# Mutating an antibody Fv against a Bacteroidales helix-turn-helix protein

The target was a DNA-binding helix-turn-helix protein from Bacteroidales.

Target sequence: MNIKEQIQKRGFTVSQVAALMTNKNGGKGITQSSLSQIINGNPSLDKLKEIASIIGISVSELLQDETSNIIICPVCGAKLELNKKEE

Starting Fv, numbered sequentially along each chain: VH: QVQLVQSGAEVKKPGASVKVSCKASGYTFTDYVISWVRQAPGQGIEWMGWIEPEDGETNYAQKVQGRVTMTTDRSTSTAYMDLRSLRSDDTAVYYCARSAYRDPGIPIGEIKFGVWGQGTTVTVSS VL: DVVMTQSPLSLPVTLGQPASISCRSSQSLLYKNINNVLNWFQQRPGQSPRRLIYKASNRSSGVPDRFSGSGSGTDFTLKISRVEAEDVGFYYCMQGLQTPFTFGGGTKVEIK

Predicted starting complex, target first:
Amino acid sequence: MNIKEQIQKRGFTVSQVAALMTNKNGGKGITQSSLSQIINGNPSLDKLKEIASIIGISVSELLQDETSNIIICPVCGAKLELNKKEE
Amino acid sequence: QVQLVQSGAEVKKPGASVKVSCKASGYTFTDYVISWVRQAPGQGIEWMGWIEPEDGETNYAQKVQGRVTMTTDRSTSTAYMDLRSLRSDDTAVYYCARSAYRDPGIPIGEIKFGVWGQGTTVTVSS
Amino acid sequence: DVVMTQSPLSLPVTLGQPASISCRSSQSLLYKNINNVLNWFQQRPGQSPRRLIYKASNRSSGVPDRFSGSGSGTDFTLKISRVEAEDVGFYYCMQGLQTPFTFGGGTKVEIK
Repeated sequence: MNIKEQIQKRGFTVSQVAALMTNKNGGKGITQSSLSQIINGNPSLDKLKEIASIIGISVSELLQDETSNIIICPVCGAKLELNKKEE
Repeated sequence: QVQLVQSGAEVKKPGASVKVSCKASGYTFTDYVISWVRQAPGQGIEWMGWIEPEDGETNYAQKVQGRVTMTTDRSTSTAYMDLRSLRSDDTAVYYCARSAYRDPGIPIGEIKFGVWGQGTTVTVSS
Repeated sequence: DVVMTQSPLSLPVTLGQPASISCRSSQSLLYKNINNVLNWFQQRPGQSPRRLIYKASNRSSGVPDRFSGSGSGTDFTLKISRVEAEDVGFYYCMQGLQTPFTFGGGTKVEIK
């Protein structure tokens, strides 16, 4: 799960998203280090929804990872890349 | 008055490096993300990446990833773009621009690229 | 990457007449289905770019009201209601919705 890359892809820094996150008092703003801990850990669905809403994508898009197109060959153990056909 | 003032023109040989400076004034330097873009002669504009002065976070365009380093010096309110392993197709005018506000209470897209430096011509020739 | 396509590439105009520049993106530029993250820039000969329009239709401070922007989603237009001699130069659209931020190829406005 590469949430930082999705944040940056949508034109935000981690600090900008942190400033919009809901703090424990119900107001806006958490520290950049707090958000880094959240995104590097195991964030709750509520946190994922909040991040996705801030950067303007769905939760499924937020969790989408280029490495999710990689599977392990069950026979040889090699990493294989699955690619969509695009123009 | 908000200004971005860049360093002077550079002439380089292939394989060299160039470091362009961008001195900010008239605003709180750490409140805005600085982007770097370039424009080759007779060509369009290409975004190279950004740096957030507050924490040093960078995001580089894939085309220059591995050859570029963006830094800031908060004490002088100056951003730097260091481009290494220069090639002739790096010949361009390089611009810095304020590309985003750190406090997102301002609507997205409102600040993006609203203030530009005057440009720095970098010529790479053998 | 979001591809930005401008037309025309060259736009000769008569002083005092209107001019119109089209910009199309390869995907929607709507943020949260509300704001189009689309900017227009003017670059006069020998100068750095200057932002004219942000969020598709908002004029930047100090930009004359003869400049207007419109459009949504993938299709956008910059209009100059009455072209003046100082409007000569290149015009670029730019999407700021996702990185890499990408620009249109530019439109050269010149007086015929």

All structures and binding effects described here came from computation rather than measurement.

## Round 1: heavy-chain Ile111 to Gly, light-chain Thr99 to Ser

These mutations in CDR-H3 and CDR-L3 were predicted to weaken binding. Thr99 had hydrogen-bonded to the backbone of target Gln8 and Lys9, while Ile111 had no lasting contact. The mutant could not be placed reliably, leaving the cause unclear, and the starting design remained the incumbent.

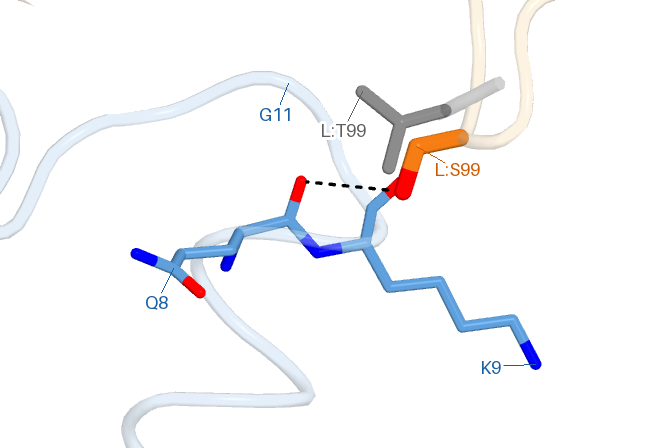
Light-chain Thr99 (gray) to Ser (orange), with target Gln8, Lys9 and Gly11 (blue). In every panel, a dashed line is a polar contact in that particular model; the description keeps to bonds found in a majority of the models.

## Round 2: heavy-chain Asn59 to Thr

With threonine at this CDR-H2 position, predicted binding was far weaker. Asn59 had rested against target Gln8 and hydrogen-bonded to its backbone. Threonine's shorter reach may not suit that role, although no dependable binding geometry emerged to confirm this. Asn59 stayed.

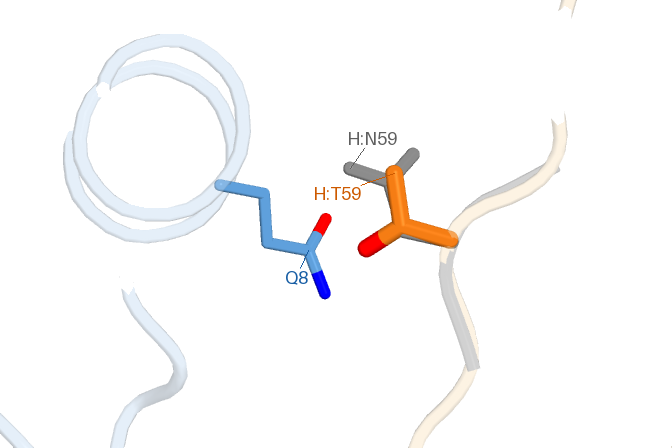
Heavy-chain Asn59 to Thr, beside target Gln8.

## Round 3: heavy-chain Asp55 to Trp and Tyr101 to Leu

This pair, in CDR-H2 and CDR-H3, was superior by the score and gave a new incumbent. Position 55 exchanged a hydrogen bond to target Ser15 for packing against target Gln32. Position 101 went from a backbone hydrogen bond with target Gln16 to packing against it, while heavy-chain Pro104 lost contact with target Ala19. The new packing may have outweighed these losses, but neither mutation could be credited alone.

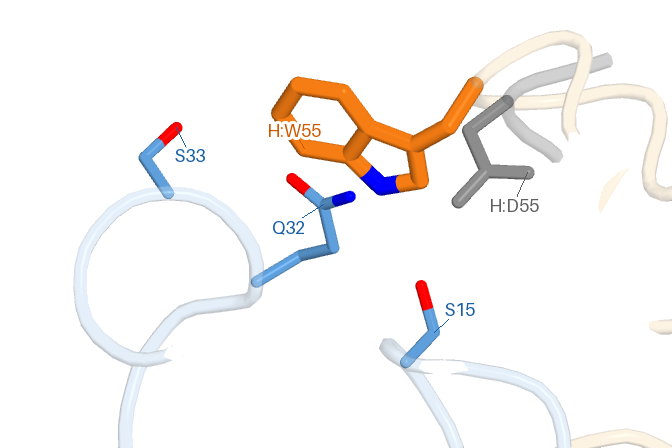
Heavy-chain Asp55 to Trp, with target Ser15, Gln32 and Ser33.

## Round 4: heavy-chain Trp55 to Thr

Replacing the new tryptophan with threonine was predicted to strengthen binding, and Thr55 was kept. Both residues lay against target Gln32, so a large ring was unnecessary for that contact. A small side chain bearing a hydroxyl plausibly suited this polar surface better.

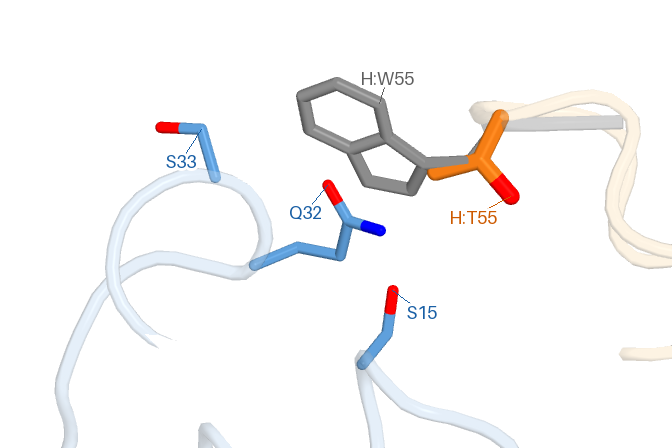
Heavy-chain Trp55 to Thr, with target Ser15, Gln32 and Ser33.

## Round 5: heavy-chain Thr55 to Leu, light-chain Tyr31 to Phe

The variant with Leu55 and Phe31 was less likely to bind, by the model, and was dropped. Leu55 still met target Gln32. In CDR-L1, Phe31 stayed against target Phe12 and gained Ile55 but, lacking a hydroxyl, lost the hydrogen bond to the target's Ile54 backbone. Heavy-chain Glu52 and Glu57 also lost contacts with target Ser15 and Lys4, respectively.

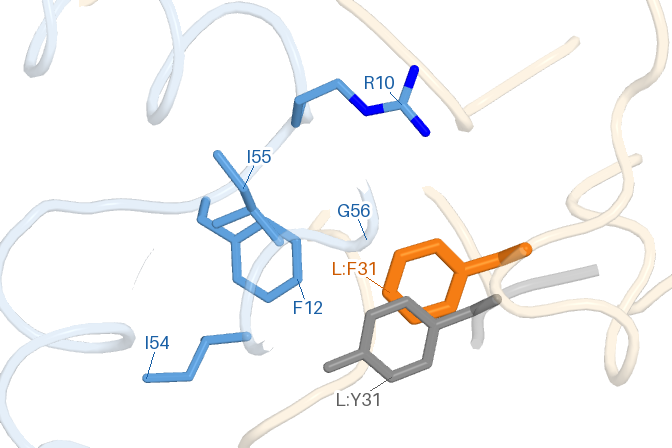
Light-chain Tyr31 to Phe, with target Phe12, Ile54 and Ile55.

## Round 6: heavy-chain Val33 to Ile, Ala100 to Val and Leu101 to Tyr

Together, these mutations were inferior by the score, so the incumbent stood. Ile33 in CDR-H1 pressed against target Thr13, which valine had only grazed. In CDR-H3, the backbone hydrogen bond to target Gln16 passed from position 100 to Tyr101, and leucine's packing disappeared. Heavy-chain Thr55 also left target Gln32. Losing both packing contacts from round 3 may explain the decline.

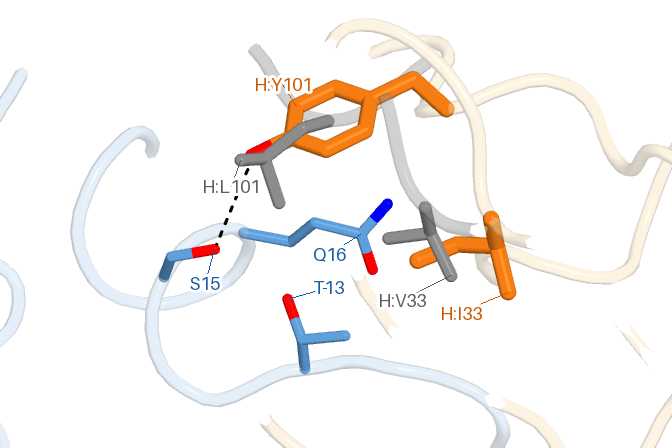
Heavy-chain Leu101 to Tyr and Val33 to Ile, with target Thr13, Ser15 and Gln16.

## Round 7: heavy-chain Thr55 to Leu

On its own, Leu55 made predicted binding much weaker and was rejected. It touched target Gln32 as threonine had, while heavy-chain Glu57 lost target Lys4 and the light chain gained some packing. These shifts hardly explained so large a drop; perhaps a purely hydrophobic side chain fitted the polar surroundings poorly. The milder loss in round 5 suggested that light-chain Phe31 had helped there.

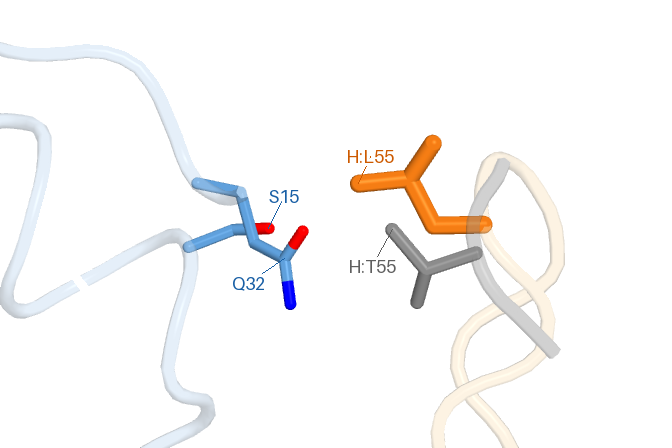
Heavy-chain Thr55 to Leu, with target Ser15 and Gln32.

## Round 8: heavy-chain Ala100 to Pro and Ile106 to Ser, light-chain Thr99 to Gly

By the model, this triple mutant was far less likely to bind, and it was discarded. Ala100 had hydrogen-bonded through its backbone to target Gln16, whereas Ile106, also in CDR-H3, had no persistent contact. Gly99 lacked the hydroxyl that had held the target's Gln8 backbone, a possible cause, but the modelled complex was too uncertain to tell.

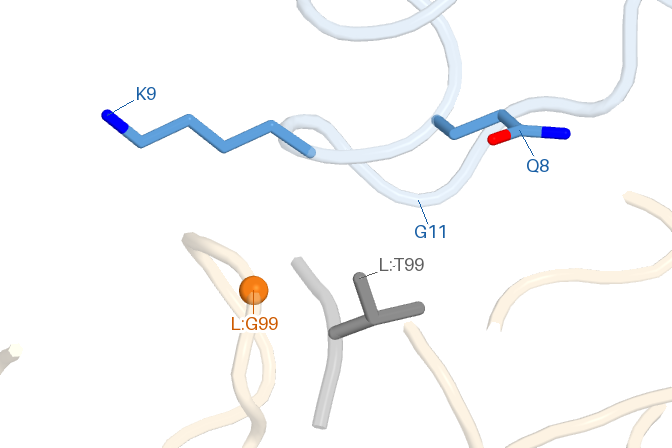
Light-chain Thr99 to Gly, with target Gln8, Lys9 and Gly11.

## Round 9: heavy-chain Ala100 to Pro and Leu101 to Val, light-chain Tyr31 to Phe

Predicted binding was stronger with these three mutations, and all entered the incumbent. Pro100 preserved the backbone hydrogen bond to target Gln16, possibly while stiffening the loop, and position 101 shifted its packing from target Gln16 to Ser15. Phe31 gave up the bond to the target's Ile54 backbone but covered target Phe12, Ile55 and Gly56, a largely nonpolar patch suited to a plain aromatic ring. Their separate contributions were unresolved.

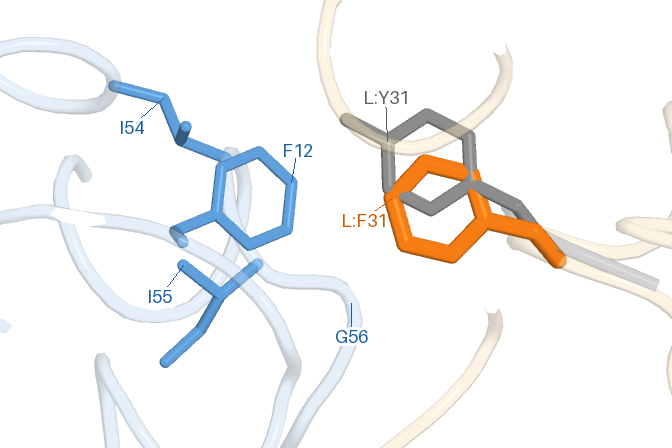
Light-chain Tyr31 to Phe, with target Phe12, Ile54, Ile55 and Gly56.

## Round 10: light-chain Thr99 to Glu

Glutamate here was predicted to weaken binding greatly, and Thr99 was retained. No trustworthy complex was obtained. Threonine had bonded to the backbone of target Gln8 and Lys9, and the longer, charged glutamate could not donate a side-chain hydrogen bond. Since the serine variant had also lost ground, albeit with a second mutation, threonine's branched shape may matter alongside its hydroxyl.

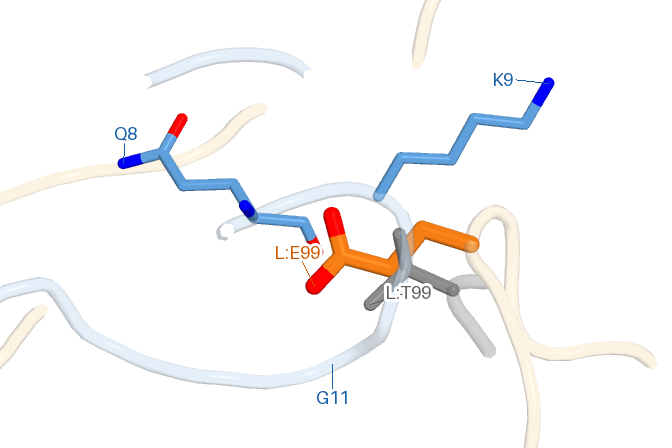
Light-chain Thr99 to Glu, with target Gln8, Lys9 and Gly11.

## Round 11: heavy-chain Thr55 to Leu, Ile108 to Phe and Gly109 to Gln

This combination proved inferior by the score and was set aside. In CDR-H3, Phe108 kept isoleucine's contact with target Gln16 and added Leu20. Gln109 packed against target Phe12, which glycine had only brushed, and hydrogen-bonded to the target's Arg10 backbone. Leu55 remained on target Gln32, but heavy-chain Glu52 and Val101 both lost target Ser15.

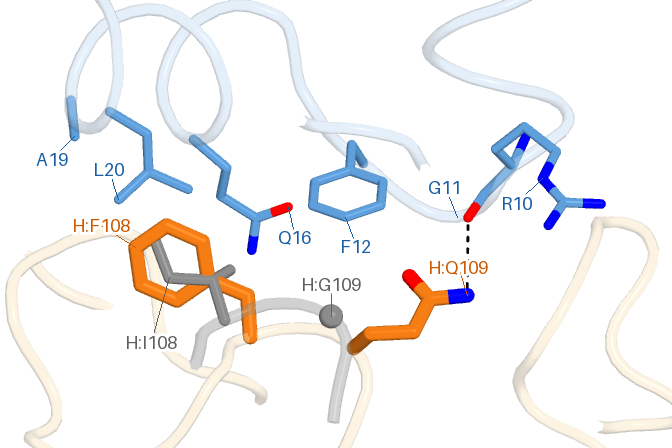
Heavy-chain Ile108 to Phe and Gly109 to Gln, with target Arg10, Phe12, Gln16 and Leu20.

## Round 12: heavy-chain Gly109 to Tyr, light-chain Phe31 to Tyr and Phe101 to Ile

These mutations left predicted binding far weaker, and none was kept. Tyr109 settled against target Phe12, but Tyr31 traded its packing across target Phe12, Ile55 and Gly56 for a bond to the Ile54 backbone. In CDR-L3, Ile101 lost phenylalanine's contact with target Gly11. Hydrogen bonds gained elsewhere apparently could not replace the lost aromatic packing.

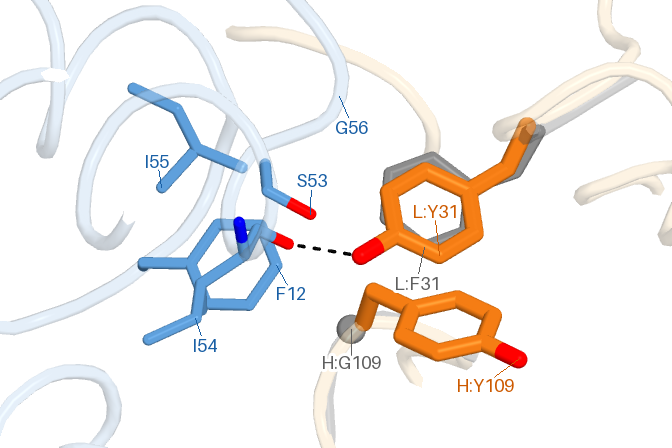
Light-chain Phe31 to Tyr and heavy-chain Gly109 to Tyr, with target Phe12, Ile54, Ile55 and Gly56.

## Round 13: heavy-chain Thr55 to Leu and Ile108 to Phe

The double mutant was much less likely to bind, by the model, and the incumbent held. Leu55 again touched target Gln32, and Phe108 reached target Gln16 and Leu20, so the contacts offered little explanation. Leu55 was the likelier culprit, given round 7. Round 11 differed only by heavy-chain Gln109, which therefore seemed to have softened the loss.

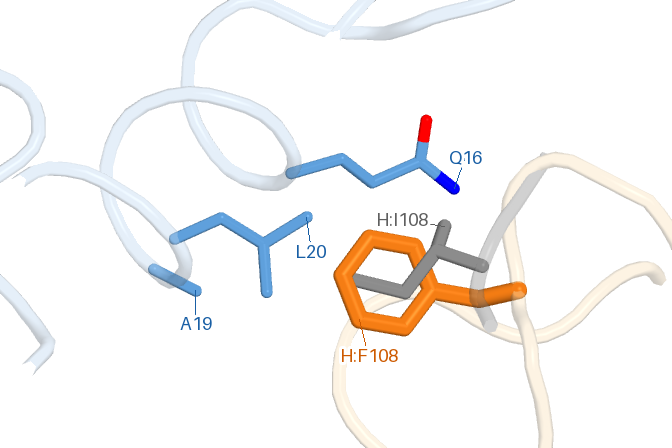
Heavy-chain Ile108 to Phe, with target Gln16, Ala19 and Leu20.

## Round 14: heavy-chain Arg102 to Lys, Ile108 to Phe and Lys112 to Gly

These CDR-H3 mutations were predicted to strengthen binding and were adopted. Arg102 and Lys112 had only skimmed target Ala19 and Gly11, and their replacements made no stable contact. Position 108 left target Gln16 to lie against Gly11, Phe12 and Thr13, pairing its backbone with that of Gly11.

Elsewhere in the heavy chain, Trp50 relinquished target Gly11 and Phe12, while Asp103 and Pro104 engaged target Gln16 in place of Pro100. Glycine's flexibility may have let the loop rearrange, though no variant isolated its effect.

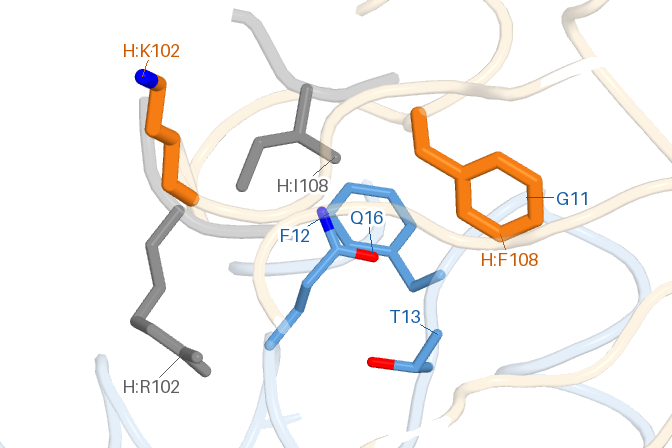
Heavy-chain Ile108 to Phe and Arg102 to Lys, with the old binder overlaid on the new pose beside target Gly11, Phe12, Thr13 and Gln16.

## Round 15: light-chain Phe31 to Leu

With leucine at this position, predicted binding was weaker, so Phe31 stayed. Leu31 did not sustain the ring's contacts with target Phe12 and Ile55, and light-chain Gln98 lost its hydrogen bond to target Arg10. Hydrophobicity alone seemed insufficient without the ring's reach and flat face.

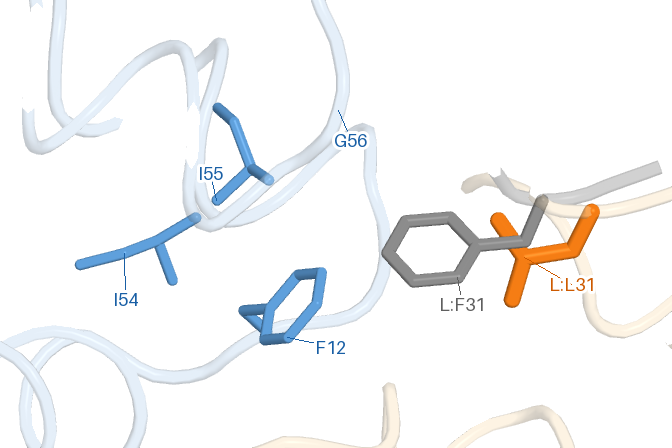
Light-chain Phe31 to Leu, with target Phe12, Ile54, Ile55 and Gly56.

## What the target wants from a binder

The best design came from round 14 and was far superior to the start by the score. It carried heavy-chain Thr55, Pro100, Val101, Lys102, Phe108 and Gly112, with light-chain Phe31.

Final sequence: VH: QVQLVQSGAEVKKPGASVKVSCKASGYTFTDYVISWVRQAPGQGIEWMGWIEPETGETNYAQKVQGRVTMTTDRSTSTAYMDLRSLRSDDTAVYYCARSPVKDPGIPFGEIGFGVWGQGTTVTVSS VL: DVVMTQSPLSLPVTLGQPASISCRSSQSLLFKNINNVLNWFQQRPGQSPRRLIYKASNRSSGVPDRFSGSGSGTDFTLKISRVEAEDVGFYYCMQGLQTPFTFGGGTKVEIK

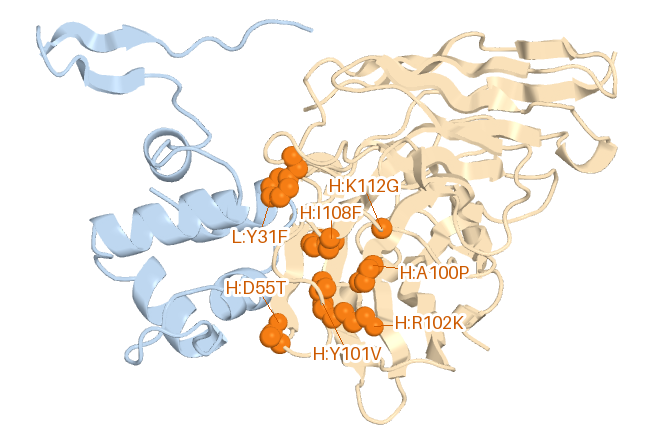
The final complex, with the target pale blue, the binder pale orange and mutated side chains as orange spheres.

The predictions favored aromatic packing around target Gly11 to Thr13 and Ile55, supplied by light-chain Phe31, heavy-chain Trp50 and, in the rearranged loop, heavy-chain Phe108. Polar side chains surrounded this center. Heavy-chain Glu52, Glu57 and Asn59 engaged target Gln8, Thr13 and Ser15, while light-chain Gln98 and Thr99 held target Gln8 to Arg10. CDR-H3 met target Gln16 through backbone bonds and compact nonpolar residues, and small, polar heavy-chain Thr55 was preferred beside target Gln32.

The predictions argued against leucine at heavy-chain 55 or light-chain 31, threonine at heavy-chain 59, and replacing light-chain Thr99, most clearly with glutamate.